# Substitutions in a nanobody modelled against an Acidithiobacillus ferredoxin

The target was a ferredoxin family protein from Acidithiobacillus.

Target sequence: MPHVITENCIMCRYGSCVDVCPVVCFHEGPNFMTIDPAECVDCGICVNACEANAIFPAAQLPPSLAHYQRLNEALSAVWPLVIEASGPLTDADAWNGAIGKLQHLVGRMNHSGG

Starting nanobody, numbered sequentially along the chain: QVQLVESGGGLVQAGGSLRLSCTASGRTSGIRVTAWFRQAPGKERDRVSAINLTGGSTWYHDSVKGRFTISRDNAKNTVYLQMNSLKPEDTAVYYCAALDADYLGRRSSYSYWGQGTQVTVSS

The two are predicted to dock like this:
Amino acid sequence: MPHVITENCIMCRYGSCVDVCPVVCFHEGPNFMTIDPAECVDCGICVNACEANAIFPAAQLPPSLAHYQRLNEALSAVWPLVIEASGPLTDADAWNGAIGKLQHLVGRMNHSGG
Amino acid sequence: QVQLVESGGGLVQAGGSLRLSCTASGRTSGIRVTAWFRQAPGKERDRVSAINLTGGSTWYHDSVKGRFTISRDNAKNTVYLQMNSLKPEDTAVYYCAALDADYLGRRSSYSYWGQGTQVTVSS
């Protein structure tokens, strides 16, 4: 089963996960990162690399975060695949650990000014 | 613009070892991941191992974990697959493949493939 990036990545997007992935399965959005479940090899290396502690194996995904599994799949279909992350968002450290971040998710590539 | 050449295949008794090499030539600076695949007769091609050439992270399919080791020599543009404790089930054509940063689409796909090298493990 693949790994899933969940809520705490929103507004943080540290991106360290991209650097450690042996197969390049990460897609980058304006304020979130996703794992393509079709490309993930379930190695788990990214879990300890994520400063936001936002990555879970799908089999161990808490019920309150279960909807991120489909969200990762859907957004990976429209967001660009990346081999180098753009880097942490400006206020990433202030948002790390914040609650209720789904409302802040920027869901489309053209949202930021397109 | 990148060519991959495998070498090191052959016939070996069960329990033996082989080291495969995958040497890249041409415009290689964009290669970020190299992987080994294998295809046994009548089966689909399966990924066996991969290495991220930037950070050195590796992955192994469960069927080879603990027996196979992927490594690299960047000065030679070469990736190796050390195969120990070989079993008859490892008999296959082994291919190396490379993922190039310049050819990323919406999903990762390997841009370059070698012609393959035969590995035969006798019992």
């Amino acid at each position: 089963m693949p790994h899933v990036i969940t809520e705490n990545c929103i507004m943080c997007r540290y991106g360290s996960c991209v650097d450690v992935c042996p197969v390049v399965c990460f897609h980058e959005g304006p304020n979130f990162m996703t794992i393509d479940p079709a490309e993930c090899v379930d190695c788990g290396i990214c879990v300890n690399a994520c400063e936001a502690n936002a990555i879970f194996p799908a089999a161990q995904l808490p019920p309150s975060l279960a909807h991120y599994q489909r969200l990762n799949e859907a957004l990976s279909a429209v967001w660009p695949l990346v081999i180098e992350a753009s880097g942490p968002l400006t206020d990433a450290d202030a948002w790390n650990g914040a609650i209720g971040k789904l409302q802040h998710l920027v869901g489309r590539m053209n949202h930021s000014g397109g | 613009q990148v060519q991959l050449v495998e070498s090191g295949g052959g016939l070996v008794q069960a329990g033996g070892s082989l080291r495969l090499s995958c040497t890249a030539s041409g415009r290689t600076s964009g290669i970020r991941v190299t992987a080994w695949f294998r295809q046994a007769p009548g089966k689909e091609r399966d990924r066996v191992s991969a290495i991220n050439l930037t950070g050195g992270s590796t992955w192994y399919h469960d069927s080879v974990k603990g027996r196979f080791t992927i490594s690299r020599d960047n000065a030679k543009n070469t990736v190796y697959l050390q195969m120990n404790s070989l079993k008859p089930e490892d008999t296959a054509v082994y291919y190396c493949a490379a993922l190039d940063a310049d050819y990323l689409g919406r999903r990762s796909s390997y841009s370059y493939w070698g012609q393959g090298t035969q590995v035969t493990v006798s019992s």

Every structure, and every gain or loss in binding described here, was computed rather than measured.

## 1. R107M

R107, in the binder's CDR3, lay at the edge of target D36, E39 and L81. With R107M applied, predicted binding was reduced, and the starting design remained the incumbent. The mutant could not be placed reliably on the target. Removing a positive charge beside these acidic residues may have cost a useful attraction.

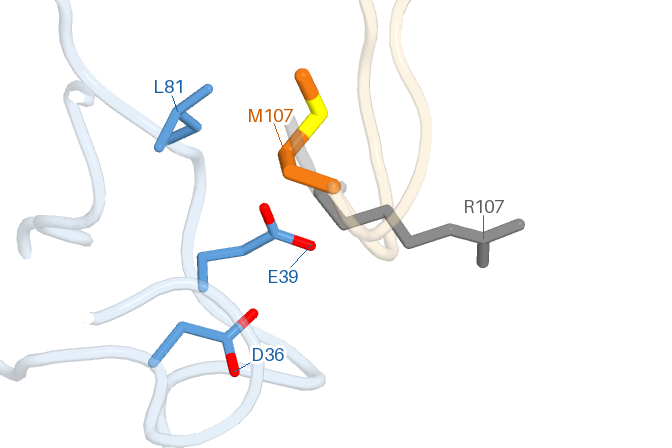
R107M near target D36, E39 and L81, with the old side chain gray, the new one orange and target residues blue. Each close-up shows one of several predicted models, with close polar atoms joined by dashes; only those that persist from model to model count as bonds in the text.

## 2. S57R, L99W, G105Y and R106G

In CDR2, S57 hydrogen-bonded to the backbone of target V20 and rested against P22. In CDR3, L99 grazed target V23 and V24, G105 grazed L81, and R106 hydrogen-bonded to H27, A77 and V78. Together, the substitutions were predicted to impair binding severely and were discarded. No dependable pose emerged. Added bulk and lost hydrogen bonds were both plausible causes.

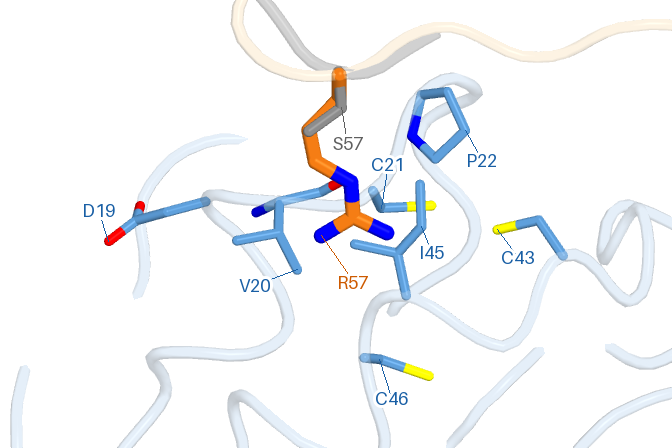
S57R beside target V20, P22 and I45.

## 3. S108W

S108, in CDR3, lay against target E39 and hydrogen-bonded to it. With S108W, the binder appeared in the model to bind far less tightly, and the incumbent stood. Its placement became uncertain, perhaps because the indole was too large for a site that had held serine.

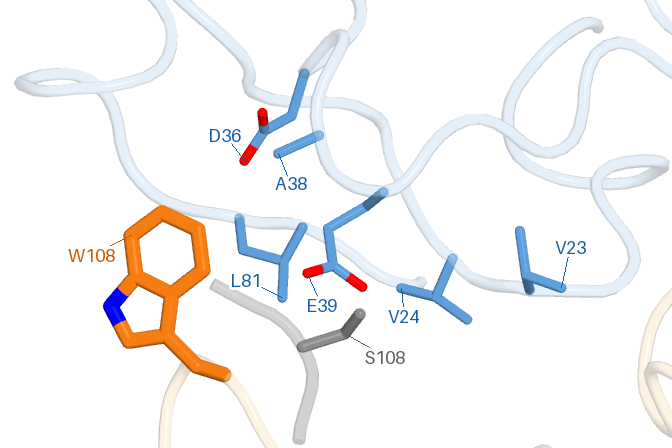
S108W among target V23, V24, E39 and L81.

## 4. W59K and S108E

W59, in CDR2, covered target P22 and V41, while S108 bonded to target E39. With both substitutions applied, predicted binding fell sharply, and neither was kept. The model found no convincing arrangement. Lysine probably replaced the aromatic surface poorly, and glutamate may have been repelled by target E39.

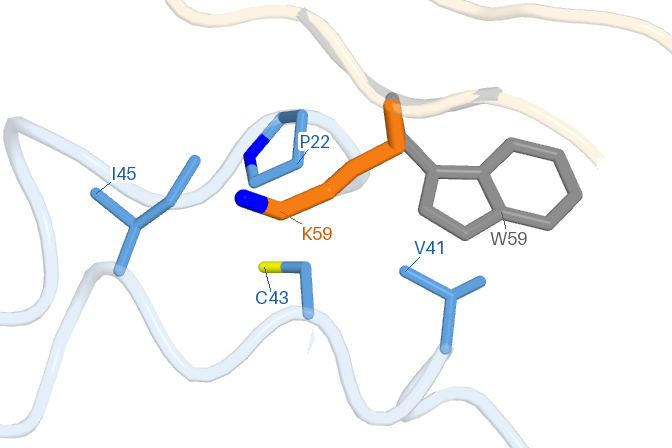
W59K beside target P22 and V41.

## 5. A101V and G105A

In CDR3, A101 rested on target I83, and G105 brushed target L81. These modest enlargements were predicted to impair binding and were dropped. Without a trustworthy pose, the contacts offered no explanation, although the loop may have needed the flexibility of glycine.

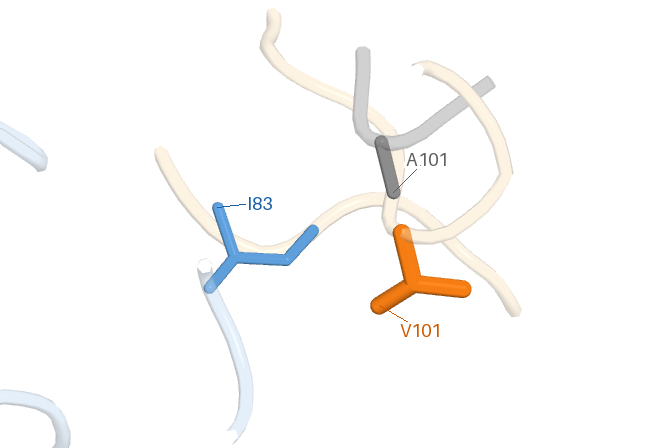
A101V beside target I83.

## 6. T58A and L99M

T58, in CDR2, made only glancing contact with target P22 and I45, as did L99 with target V23 and V24. With T58A and L99M, the binder appeared in the model to bind more tightly, and this mutant became the incumbent. A58 remained peripheral, but M99 settled against target V24, and binder S57 gained contact with target I45. Flexible methionine may have reached the hydrophobic surface more easily than leucine, although the substitutions were not tested separately.

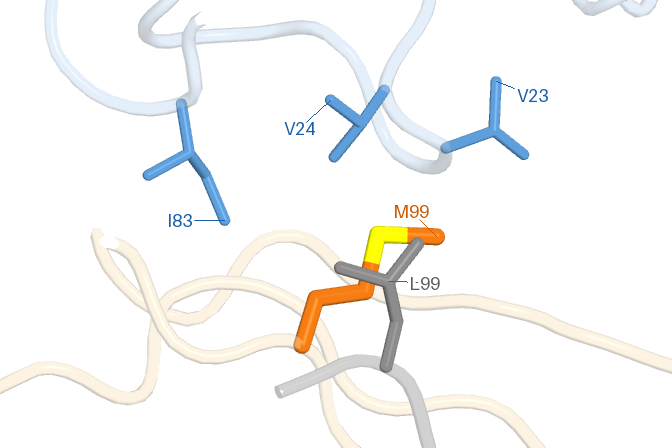
L99M near target V23, V24 and I83.

## 7. N52I, A58W, W59I and A101I

N52, in CDR2, hydrogen-bonded to the backbone of target D19 and C21, and W59 covered target P22 and V41. A58 only skirted target P22 and I45, and A101 skirted I83. With this set applied, predicted binding was greatly reduced, leaving the incumbent unchanged. The binder had no well-defined position. Isoleucine could supply neither the amide's hydrogen bonds nor the indole's broad face, and either loss may have contributed.

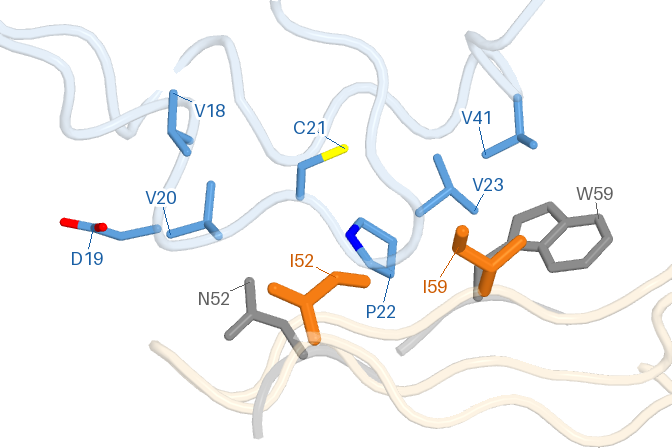
N52I and W59I near target D19, C21, P22 and V41.

## 8. V33I and A101R

V33, in CDR1, lay against target P22, V24 and I83, while A101 scarcely reached I83. The pair was predicted to improve binding and was carried forward. I33 retained contact with target P22 and V24, and R101 formed a salt bridge with target E84. This new charge pair was the likeliest reason, though I33 may also have helped.

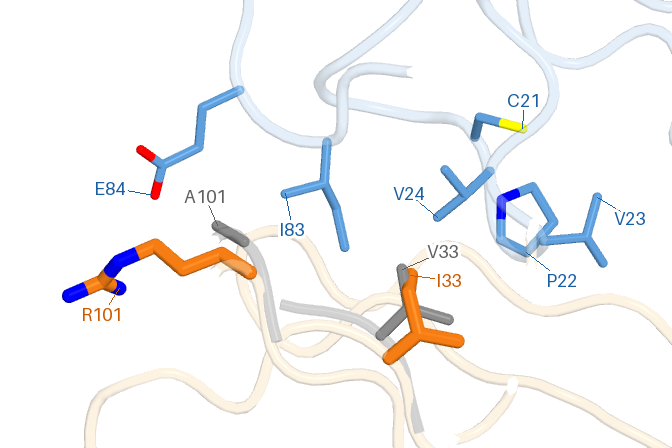
V33I and A101R near target P22, V24, I83 and E84.

## 9. S108P

In this incumbent, S108 only brushed target V23, V24, E39 and L81. With S108P, the binder appeared in the model to bind less tightly, so serine stayed. P108 nestled against target E39 and L81, but binder I33 lost contact with target V24, and binder L104 with target L81. In this version of the loop, the rigid ring may have gained its contacts at the expense of others.

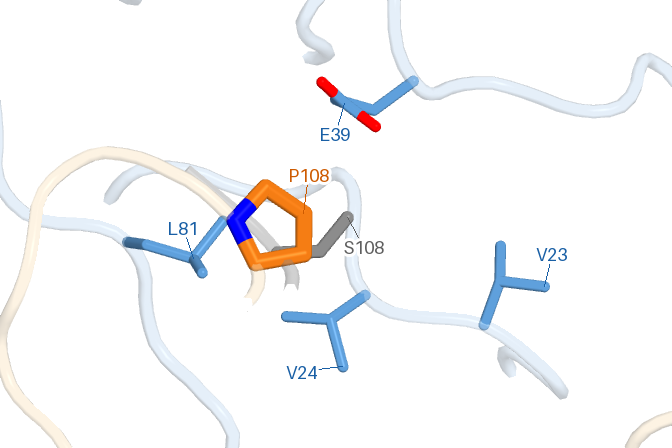
S108P among target V23, V24, E39 and L81.

## 10. N52D, S57A, R106L and S108F

N52 bonded to the target backbone at D19 and C21, S57 at V20, and R106 at V78, while S108 lay loosely near target E39 and L81. With these substitutions applied, predicted binding dropped steeply, and the mutant was set aside. No reliable complex resulted. The new side chains at 52, 57 and 106 could not donate hydrogen bonds to backbone carbonyls, and phenylalanine may have added crowding.

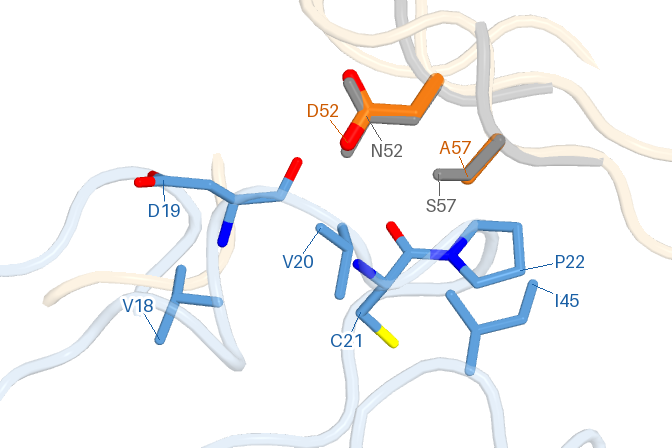
N52D and S57A near target D19, V20, C21 and I45.

## 11. L104V and R107Y

In CDR3, L104 lay across target L81 and I83, and R107 now formed a salt bridge with target D36. The pair was predicted to impair binding and was not retained. V104 made no lasting contact, Y107 merely grazed target L81, and binder R106 lost its bond to target V78. Binder M99 gained contact with target I83, and Y103 and G105 with L81, but these apparently could not offset the losses.

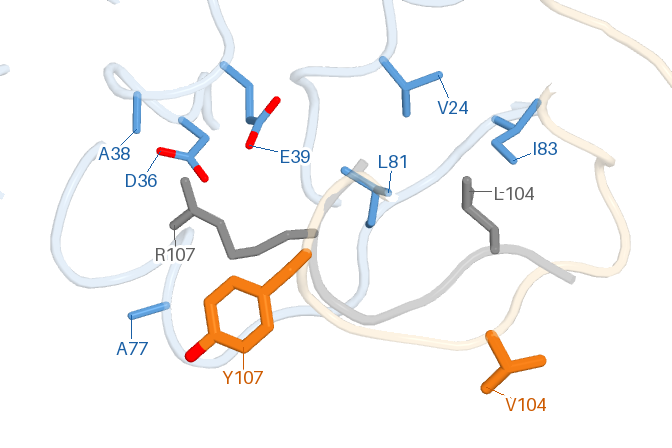
L104V and R107Y near target D36, L81 and I83.

## 12. N52R and L104I

N52 bonded to the backbone of target D19 and C21, and L104 covered target L81 and I83. With N52R and L104I, the binder appeared in the model to bind much less tightly, and both were rejected. Its pose was unresolved. Arginine was perhaps too long to reproduce the close bonds of asparagine, although the altered branching at 104 could also have mattered.

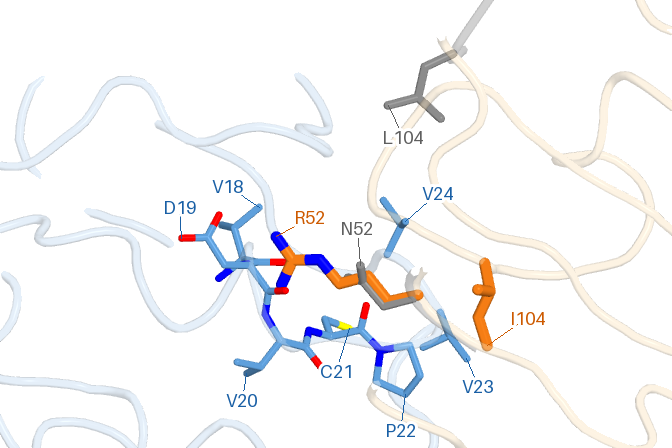
N52R and L104I, shown with target D19, C21, P22 and V24.

## 13. G55A

G55, in CDR2, had no persistent contact with the target. With G55A applied, predicted binding was enhanced, and the mutant became the incumbent. The new methyl group rested on target V20, although binder S57 lost its packing there and binder L104 lost contact with target L81. Alanine may have helped by covering hydrophobic surface or by steadying the loop.

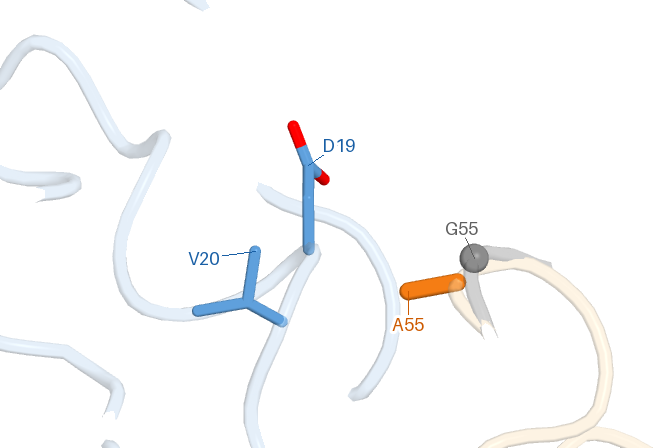
G55A beside target D19 and V20.

## 14. R32L and R101E

R32, in CDR1, and R101 both lay against target I83 and formed salt bridges with E84. Their replacement was predicted to impair binding, so both arginines stayed. The binder adopted a different pose, with L32 against target I45 and E101 making no sustained contact. Losing the attraction to target E84 probably released that side of the interface.

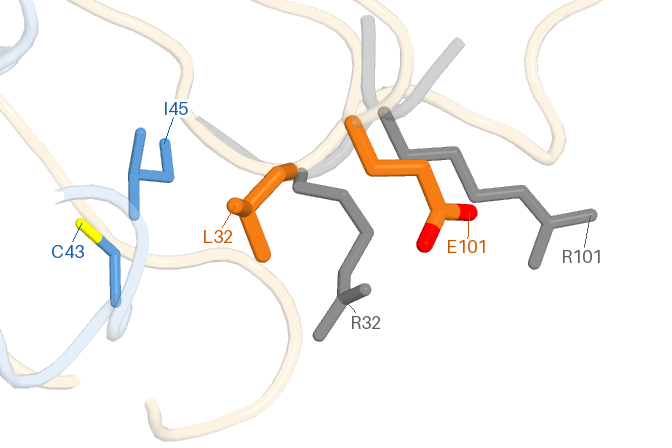
R32L and R101E, shown with target C43 and I45.

## 15. W59M and S108R

W59 covered target P22 and V41, and S108 again hydrogen-bonded to target E39. With W59M and S108R, the binder appeared in the model to bind far less tightly, and the incumbent stood. Yet M59 touched target P22, V23 and V41, and R108 bonded to the backbone of target V23 and E39. Binder R106 lost its bonds to target A77 and V78, suggesting a disturbed loop, but the contacts did not readily explain so large a decline.

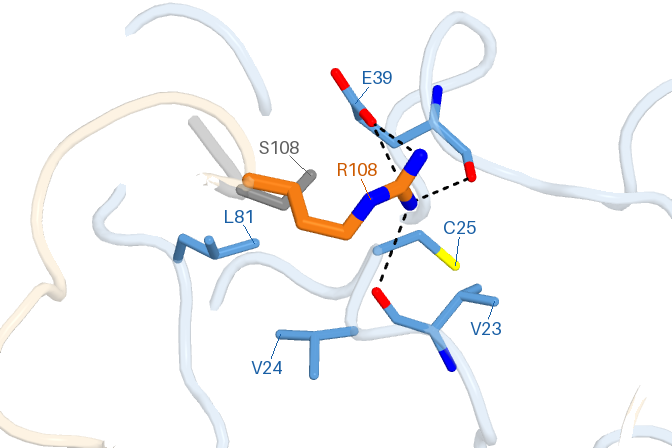
S108R among target V23, V24 and E39.

## 16. S57T, R106P, S108P and S111H

S57 bonded to the backbone of target V20 and touched I45. In CDR3, R106 bonded to the backbone of target A77 and V78, S108 bonded to target E39, and S111 made no stable contact. With this set applied, predicted binding was enhanced, and all four were kept.

T57 preserved the hydrogen bond and added packing on target V20. P108 lay against target E39 and L81, P106 only grazed target H27 and L81, and H111 stayed clear. Binder L104 regained target L81, while I33 lost target V24. Since S108P alone had been unfavorable, its effect probably depended on its surroundings, with the prolines perhaps shaping CDR3 together.

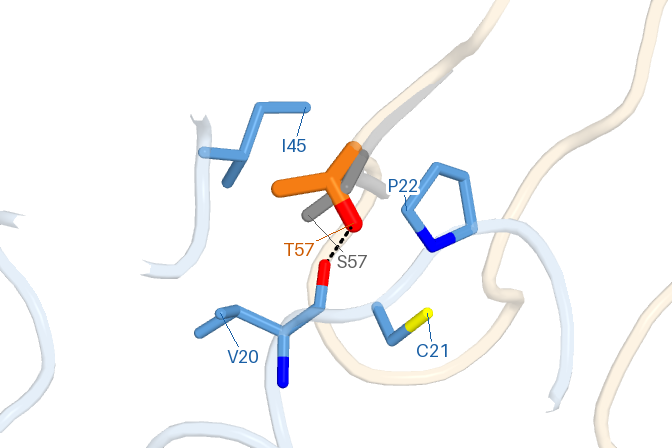
S57T beside target V20, P22 and I45.

## 17. T57R

T57 hydrogen-bonded to the backbone of target V20 and lay against V20 and I45. T57R was predicted to impair binding severely, and threonine stayed. R57 still touched both target residues but lost the hydrogen bond, suggesting that this site suited a short side chain bearing a hydroxyl.

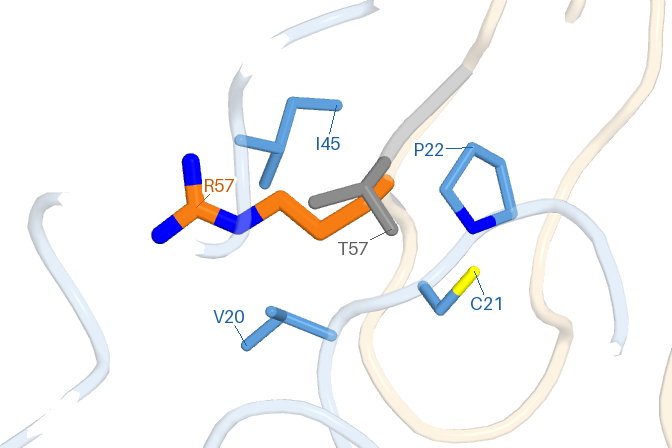
T57R beside target V20, P22 and I45.

## The resulting design and the target's preferences

Mutant 16 was the best overall, with a confidently modelled interface and far better predicted binding than the starting design. It carried V33I, G55A, S57T, T58A, L99M, A101R, R106P, S108P and S111H.

Final sequence: QVQLVESGGGLVQAGGSLRLSCTASGRTSGIRITAWFRQAPGKERDRVSAINLTAGTAWYHDSVKGRFTISRDNAKNTVYLQMNSLKPEDTAVYYCAAMDRDYLGPRPSYHYWGQGTQVTVSS

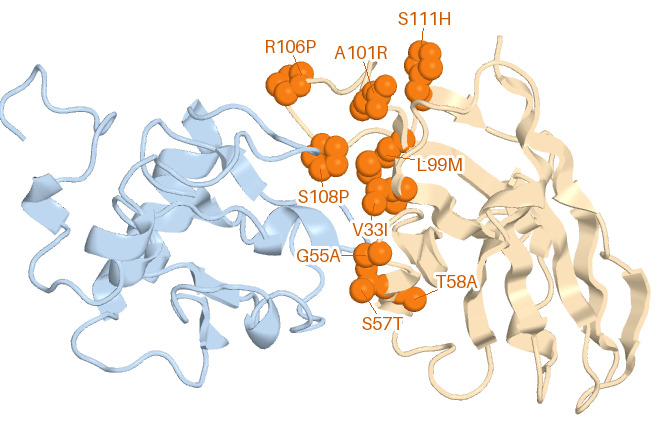
The final complex, with the target pale blue, the binder pale orange and side chains that differ from the start as orange spheres.

The predictions favored short hydrogen-bond donors, binder N52 and T57, against the target backbone from D19 to C21, with a small alanine nearby at 55. They favored nonpolar cover from binder I33 and W59 on target P22, W59 also on V41, M99 on V24, and L104 across L81 to I83. Positive charge suited the acidic residues, with binder R32 and R101 paired to target E84 and R107 retained near D36. Proline at binder 108 suited target E39 and L81, but only in the company of other substitutions.

The predictions disfavored arginine at binder 57, tryptophan at 108 and methionine at 107, each tested alone. Mutants that replaced binder N52, W59 or L104, or removed the arginines facing target E84, also fared worse, although those substitutions were only tested in combination.